Tuning a minibinder against a MaoC-like protein

The target was a MaoC-like domain-containing protein: MTVQVGQEIPELVKHPTTRQLVQYAGAQGDFYEIHYDQDFARSVALPGVILHGLLKAAFLGQLVTDWLGERGTLKSFEVSYRGIDVPGRPYRCRGKIVKVDGPKIELEVWGEDPDGNRTTAGSATVLLNE

The starting design was a 74-residue minibinder: RRRDVPPGYPLPHLGVGDRIRLDIELLPETIIVTVTIADEADPNPENDDVYIFTFPRDDDPYLDHILAQLVANR

Predicted starting complex, target first:
């Protein structure tokens, strides 16, 4: 595996649906109404139902592990939540290698809404197999 | 606040201004995932919520697998 600082890893574009949010609410156990009740979400000043924070973390994690494959292990992962995302619109996951220290690789990761806003930002550390 | 929790223990709602961190330790027969949830407006780490999940060792500890284990029984 060839890795260099500044290298962008292949992006991952997700197309979340309201059905997926219902499925994820069951899987996570997060049934806050903003994730499935459109009228409730609007009553608290959201544009409609929104993606779970943990679901977005899972998408960004998949970005890293899809790139990493069997060539290493994930050691740490961090996400800061900066904005909301809605189903029915693409969620674009991107990442860039920011540090290489032998087998230890650090990445910056983020998610973008269709307008280019970074609604999530974070980092990952992986350890490559030799 | 730190607590050892079973697989499937519900994590709190995460919204704008929150941060989640996973630290993954691979041991011979177990995987320990330490989940730290913090308010970015509060830099004091003693105010963070820390959840310690212990899973049996699996063939490959990909993040998607780890997250599925965290939420799988809800």
């Amino acid at each position: 595996m060839t890795v260099q600082v500044g290298q962008e890893i292949p992006e991952l574009v997700k197309h979340p649906t309201t059905r997926q949010l219902v499925q994820y609410a069951g899987a996570q156990g997060d049934f806050y109404e903003i994730h499935y009740d459109q009228d409730f979400a609007r009553s608290v000043a959201l544009p409609g139902v929104i993606l779970h924070g943990l679901l977005k973390a899972a998408f960004l994690g998949q970005l890293v592990t899809d790139w990493l494959g069997e060539r290493g292990t994930l050691k740490s992962f961090e996400v800061s939540y900066r904005g909301i995302d809605v189903p029915g619109r693409p969620y674009r996951c991107r990442g860039k290698i920011v540090k290489v220290d032998g087998p230890k690789i650090e990445l910056e990761v983020w998610g973008e809404d269709p307008d280019g806003n970074r609604t999530t930002a974070g980092s990952a550390t992986v350890l490559l197999n030799e | 606040r730190r607590r050892d929790v079973p697989p499937g223990y519900p994590l709190p709602h995460l919204g704008v201004g929150d941060r989640i961190r996973l630290d993954i330790e691979l041991l011979p027969e177990t995987i320990i995932v330490t989940v730290t949830i913090a308010d970015e407006a509060d830099p004091n780490p003693e105010n963070d919520d820390v959840y310690i999940f212990t899973f049996p060792r699996d063939d490959d500890p990909y993040l998607d697998h780890i997250l599925a284990q965290l939420v799988a029984n809800r």

The site centered on an exposed target strand. Binder residues G17 to I24 ran alongside it, making backbone hydrogen bonds to target K75, F77, V79 and Y81. A binder loop covered target L54 and Y81, and the binder's helical end lay against the target's helices.

Each mutant was built on the working design, the best so far, and compared with it. All structures and binding effects here were computed, and would need experiments to confirm them.

The first mutant combined H13->Y, in the loop against target Y32, with I24->E, on the strand against target L74 and K75. For binding, the pair was predicted to be detrimental. The tyrosine still met target Y32, while the glutamate formed a salt bridge with target K75 but left L74, perhaps a poor trade for nonpolar packing.

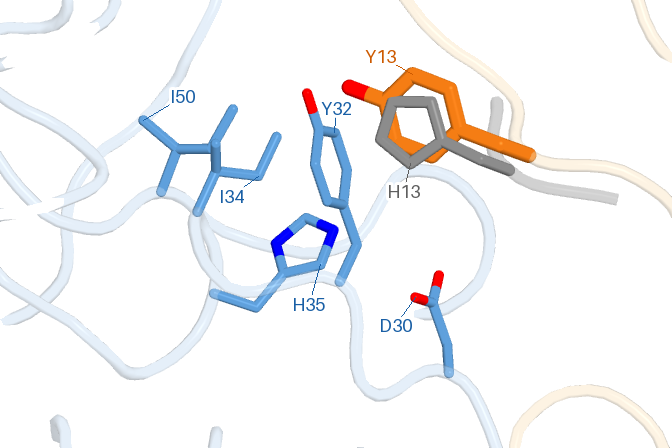
H13->Y near target Y32 and H35, with the old side chain gray, the new one orange and target residues blue. The close-ups each come from a single predicted structure, whose polar contacts are dashed; a bond that most other predictions lack is treated as absent in the text.

Next, L11->M and I20->R changed residues resting on target L54 and Y81, respectively. The modelled association seemed to deteriorate sharply, and the binder could not be placed reliably. Putting arginine's charge in a nonpolar patch was a plausible cause.

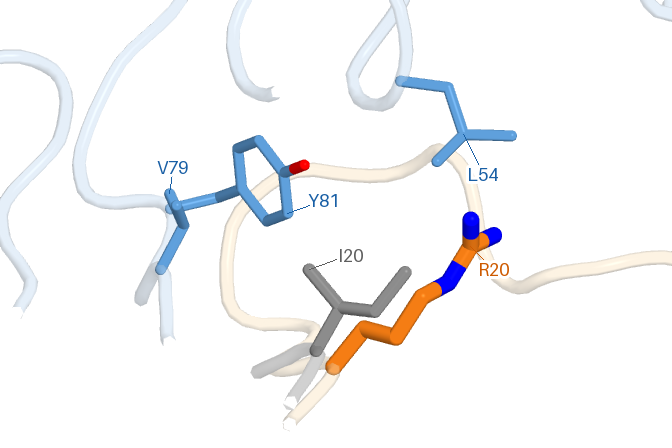
I20->R overlaid on the earlier design's pose, near target L54, V79 and Y81.

P12->I, G17->A and I20->L replaced a loop proline grazing target Q28 and strand residues paired with target Y81 and V79. The predicted bond with the target was far weaker than in the working design. The leucine stayed paired, but the alanine lost the backbone hydrogen bond to target Y81. The strand's start may have needed glycine's flexibility.

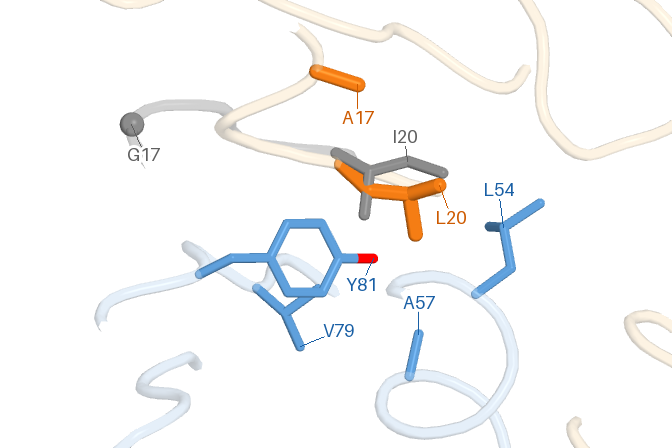
I20->L and G17->A beside target L54, V79 and Y81.

L14->E altered a loop leucine lying on target L54 and Y81, and R74->F altered the binder's free end. The computed effect on binding was detrimental. The phenylalanine found no lasting partner. The glutamate hydrogen-bonded to target Y81, which probably did not repay the cost of drawing a charge out of water.

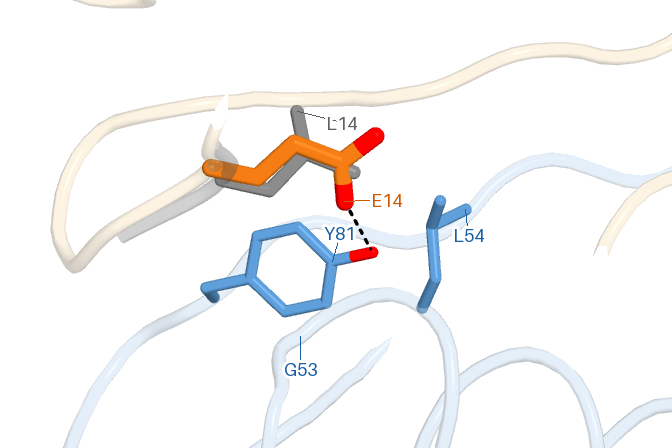
L14->E among target G53, L54 and Y81.

Y62->V and L67->V shortened two helix residues, the first touching target T65 and G69, the second target A58. The predicted association seemed to hold. Position 62 let go of the target while position 67 kept its contact, suggesting that the tyrosine was dispensable. Neither replacement was kept.

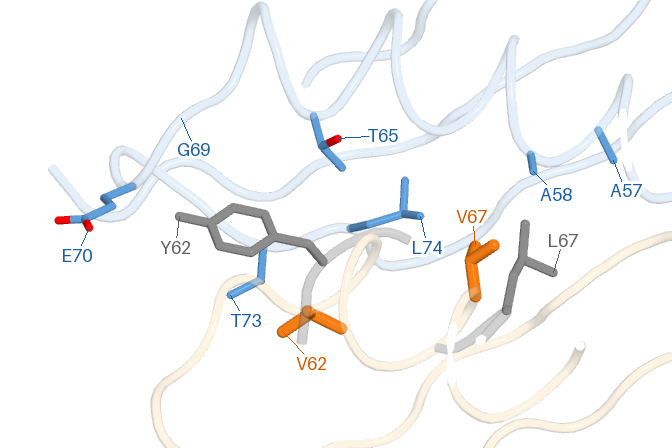
Y62->V and L67->V near target A58, T65 and G69.

L22->F changed a strand residue paired with target F77, and E40->M changed a loop residue that hydrogen-bonded to target S80 and formed a salt bridge with R82. Binding was predicted to be far weaker, and no dependable arrangement emerged. Crowding by the ring, loss of the polar links, or both could have been responsible.

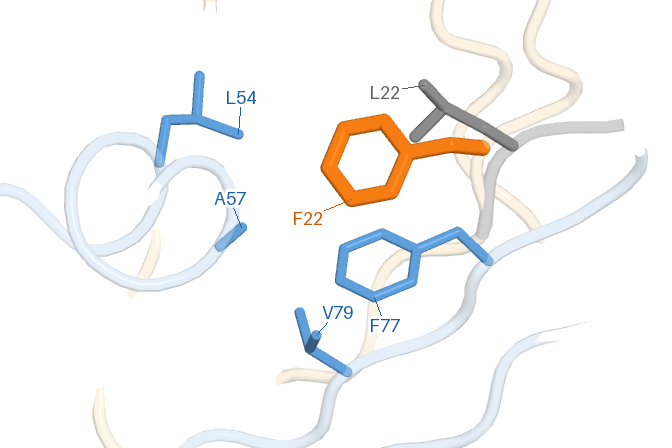
L22->F near target L54, A57, F77 and V79.

L11->F, R21->E and D60->E came together. Binder L11 had touched target L54, binder R21 had formed a salt bridge with target E78, and binder D60 had no regular partner. The set was predicted to be detrimental. The phenylalanine kept the leucine's contact, but binder E21 now faced target E78, making repulsion between like charges the likeliest explanation.

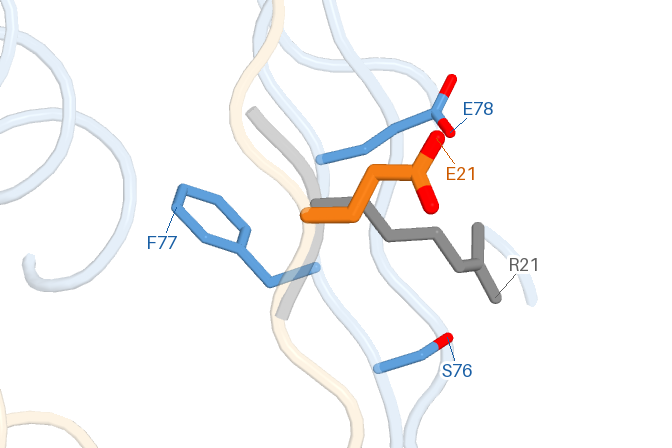
R21->E opposite target S76, F77 and E78.

A68->G and Q69->R lay at the entry to the binder's second helix, where neither old residue had steadily touched the target. The modelled association seemed to improve, and this became the working design. The arginine hydrogen-bonded to target T65, and the backbone of binder residues 66 to 68 gained hydrogen bonds to target Q28 and Y24. Glycine's freedom and arginine's reach may together have let this segment settle differently.

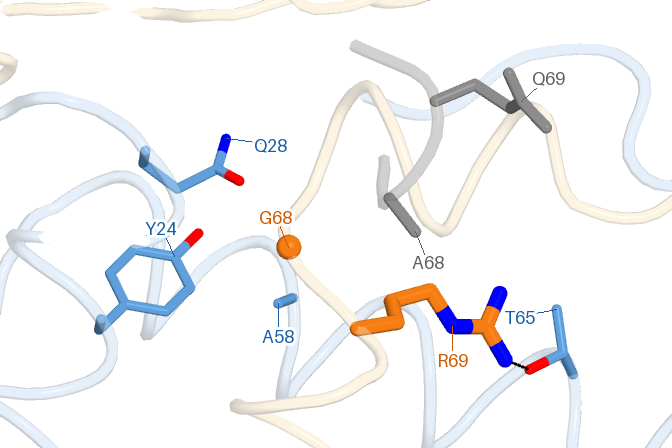
Q69->R and A68->G near target Y24, Q28 and T65, with the old binder overlaid on the new pose.

P61->R and L70->K changed residues with no lasting target contact, while R74->K changed a terminus that by now hydrogen-bonded to target Q23. The predicted bond was stronger than in the working design, and all three were carried forward. Binder K74 only brushed target K14 and the other two remained unengaged, so the contacts did not explain the gain.

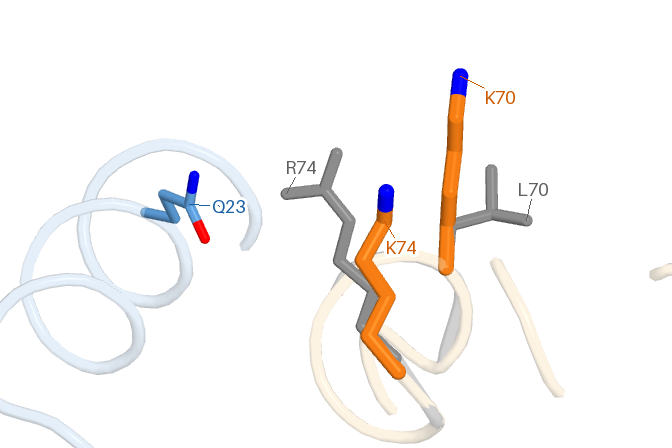
R74->K and L70->K with target Q23.

H13->N, L22->V and E40->Y replaced the binder's partners for target Y32, F77 and the S80 and R82 pair, respectively. The computed effect was neutral, and none was kept. The asparagine added hydrogen bonds to target D30 and H35, the valine preserved strand pairing, and the tyrosine lay against target S80 and hydrogen-bonded to R82. These contacts may have offset the lost salt bridge.

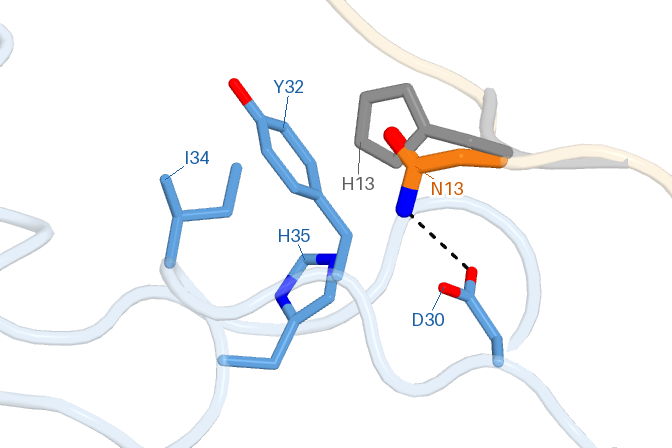
H13->N among target D30, Y32, I34 and H35.

L14->A and L67->I changed two leucines that shared target L54, the first also touching target Y81 and the second target A58. The predicted association seemed to deteriorate. Both new residues lost target L54 while keeping their other packing partners, suggesting that leucine's reach mattered on this patch.

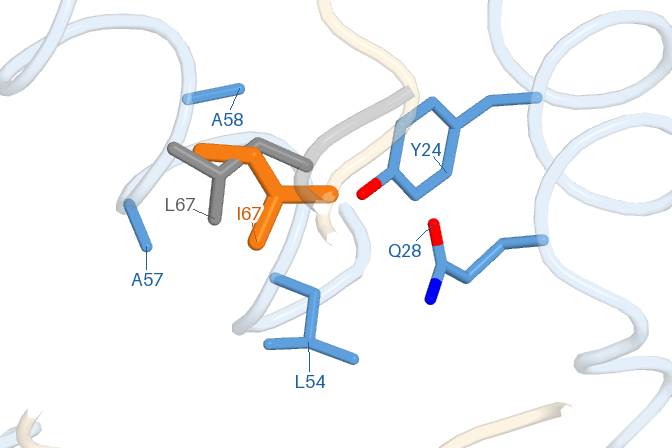
L67->I near target Y24, L54 and A58.

L14->F enlarged the residue on target L54 and Y81, alongside A72->R and N73->R in the second helix. The alanine had touched target F59 and made backbone hydrogen bonds to target K14 and Q20, and the asparagine had rested on target Q62. Modelled binding was weaker. The phenylalanine added target G53, but binder R72 exchanged the alanine's contacts for target A58, probably being too large for the same spot.

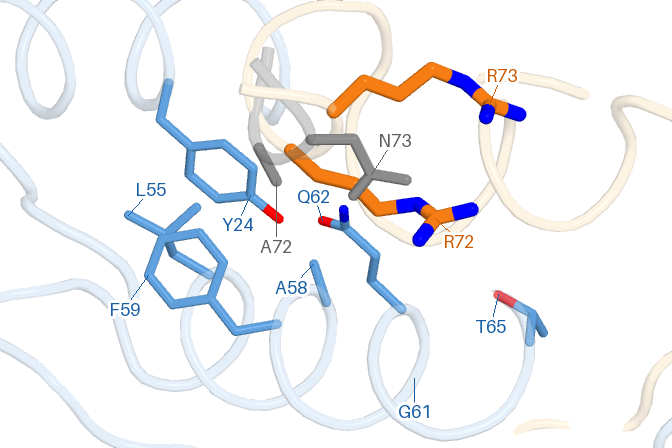
A72->R and N73->R near target A58, F59 and Q62.

I66->V, L67->F and A72->V altered helix residues whose partners included target Q28, L54 and F59, respectively. For binding, the combination was predicted to be detrimental. Binder F67 and V72 reached more nonpolar surface, including target F77 and L55, but backbone hydrogen bonds to target Q28 and Q20 disappeared. Extra bulk may have pushed the backbone away.

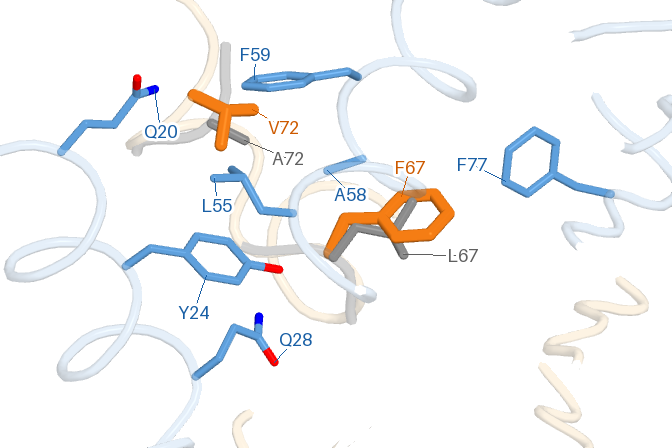
A72->V and L67->F near target Y24, L55, F59 and F77.

E40->K reversed the charge facing target R82, and N73->L replaced the residue on target Q62. The computed association seemed to deteriorate greatly, leaving no trustworthy placement. Repulsion between lysine and target R82 was a reasonable suspect, though the leucine's share could not be separated.

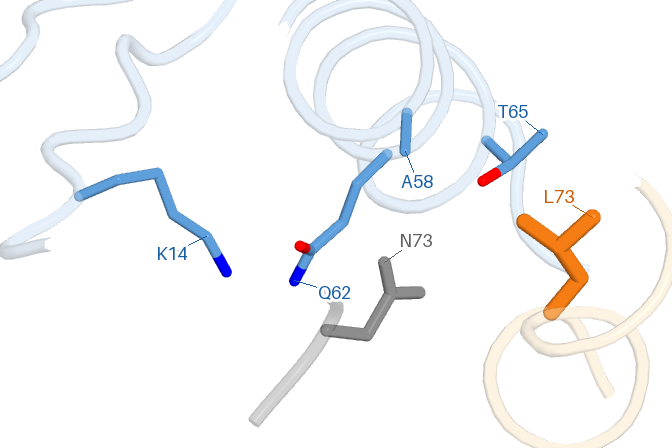
N73->L overlaid on the earlier design's pose, near target K14, Q62 and T65.

L14->F, over target L54 and Y81, returned with G68->E, at the glycine whose backbone bonded to target Q28. The predicted bond was about as strong as in the working design, which stayed unchanged. The ring again reached target G53, and the glutamate leaned on target Y24 and A27 instead of Q28. Phenylalanine thus seemed tolerable, pointing to the arginines at 72 and 73 as the earlier problem.

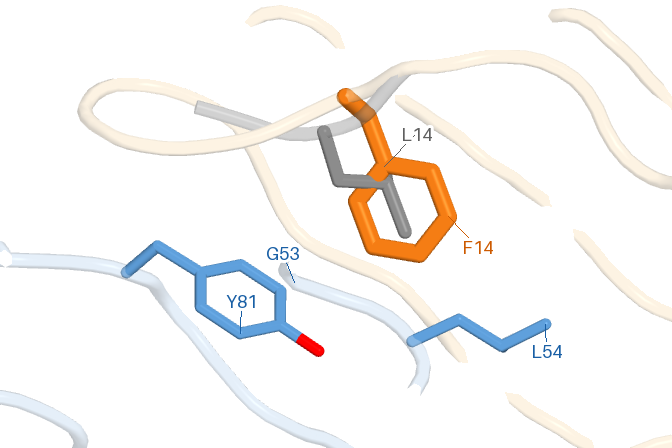
L14->F beside target G53, L54 and Y81.

V16->A, L67->R and V71->I followed. The loop valine had covered target R82 and G83, the leucine target L54 and A58, and the helix valine target Q23 and Y24. The predicted effect was detrimental. The isoleucine kept its contacts, but the alanine only grazed target Y81, and the arginine moved to target Q62, T65 and D66. Its new salt bridge apparently did not make up for the lost packing.

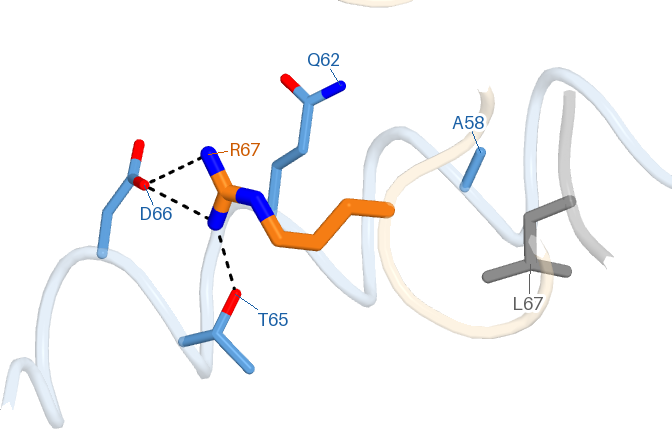
L67->R near target Q62, T65 and D66, with the old binder overlaid on the new pose.

G68->A, R69->Q and K74->R restored starting residues at positions that bonded to target Q28, bonded to target T65 and brushed target K14. The modelled association seemed to hold, and the working design stayed. The alanine met target Y24, and the glutamine hydrogen-bonded to the backbone of target A58. With binder R61 and K70 present, the other adopted replacements appeared unnecessary.

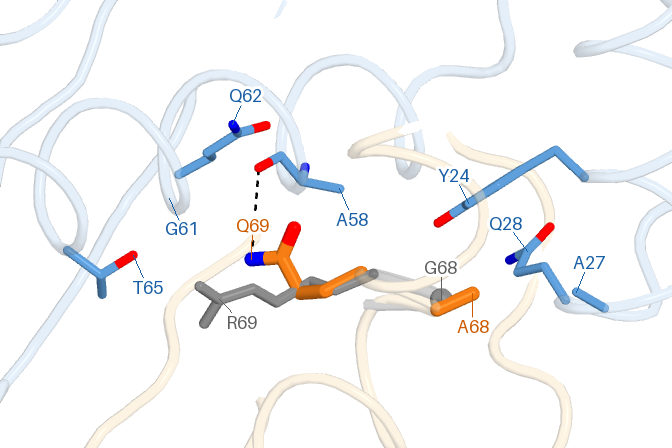
R69->Q and G68->A near target Y24, Q28, A58 and T65.

L14->T changed the leucine on target L54 and Y81, and I66->W changed a helix residue whose backbone bonded to target Q28. Predicted binding was far weaker. The threonine lost target L54 and the tryptophan lost the hydrogen bond, so too little nonpolar reach in one place and too much bulk in the other may both have contributed.

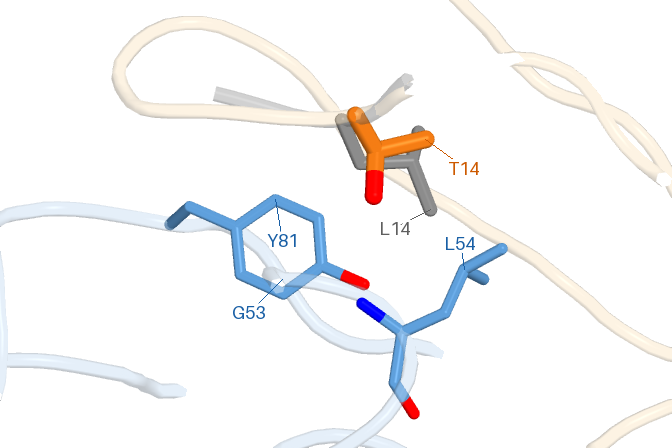
L14->T beside target G53, L54 and Y81.

The best design overall carried P61->R, A68->G, Q69->R, L70->K and R74->K, and was predicted to bind far better than the start: RRRDVPPGYPLPHLGVGDRIRLDIELLPETIIVTVTIADEADPNPENDDVYIFTFPRDDDRYLDHILGRKVANK

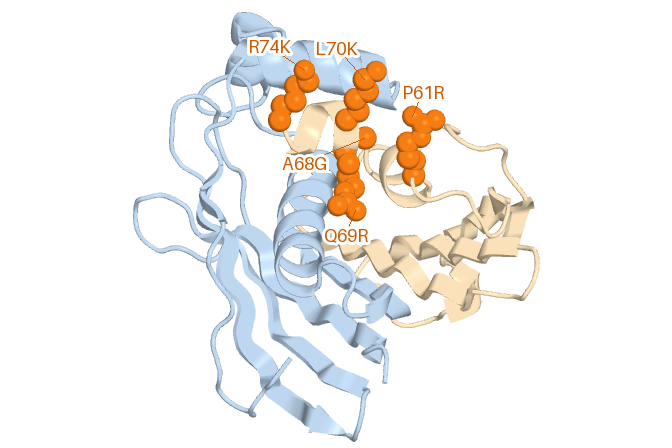
The final complex, with the target pale blue, the binder pale orange and side chains differing from the start as orange spheres.

The predictions favored a binder strand paired with target K75 to Y81, with glycine at binder position 17, isoleucine at 20 and 24, and a modest aliphatic side chain at 22. Binder R19 and R21 complemented target E78, while glutamate or tyrosine at 40 suited target R82. Around target L54 and A58, they favored nonpolar cover: leucine at binder positions 11 and 67, and leucine or phenylalanine at 14.

At the helical end, the predictions favored backbone hydrogen bonds to target Q20, Y24 and Q28, a small residue at binder position 72, and R61 with K70, for reasons the contacts left open. Because replacements always came in groups, these individual preferences remained inferences. The changes to avoid appeared to be charges on nonpolar patches, like charges opposite target E78 or R82, a short side chain at binder position 14, and bulk that displaced backbone hydrogen bonds.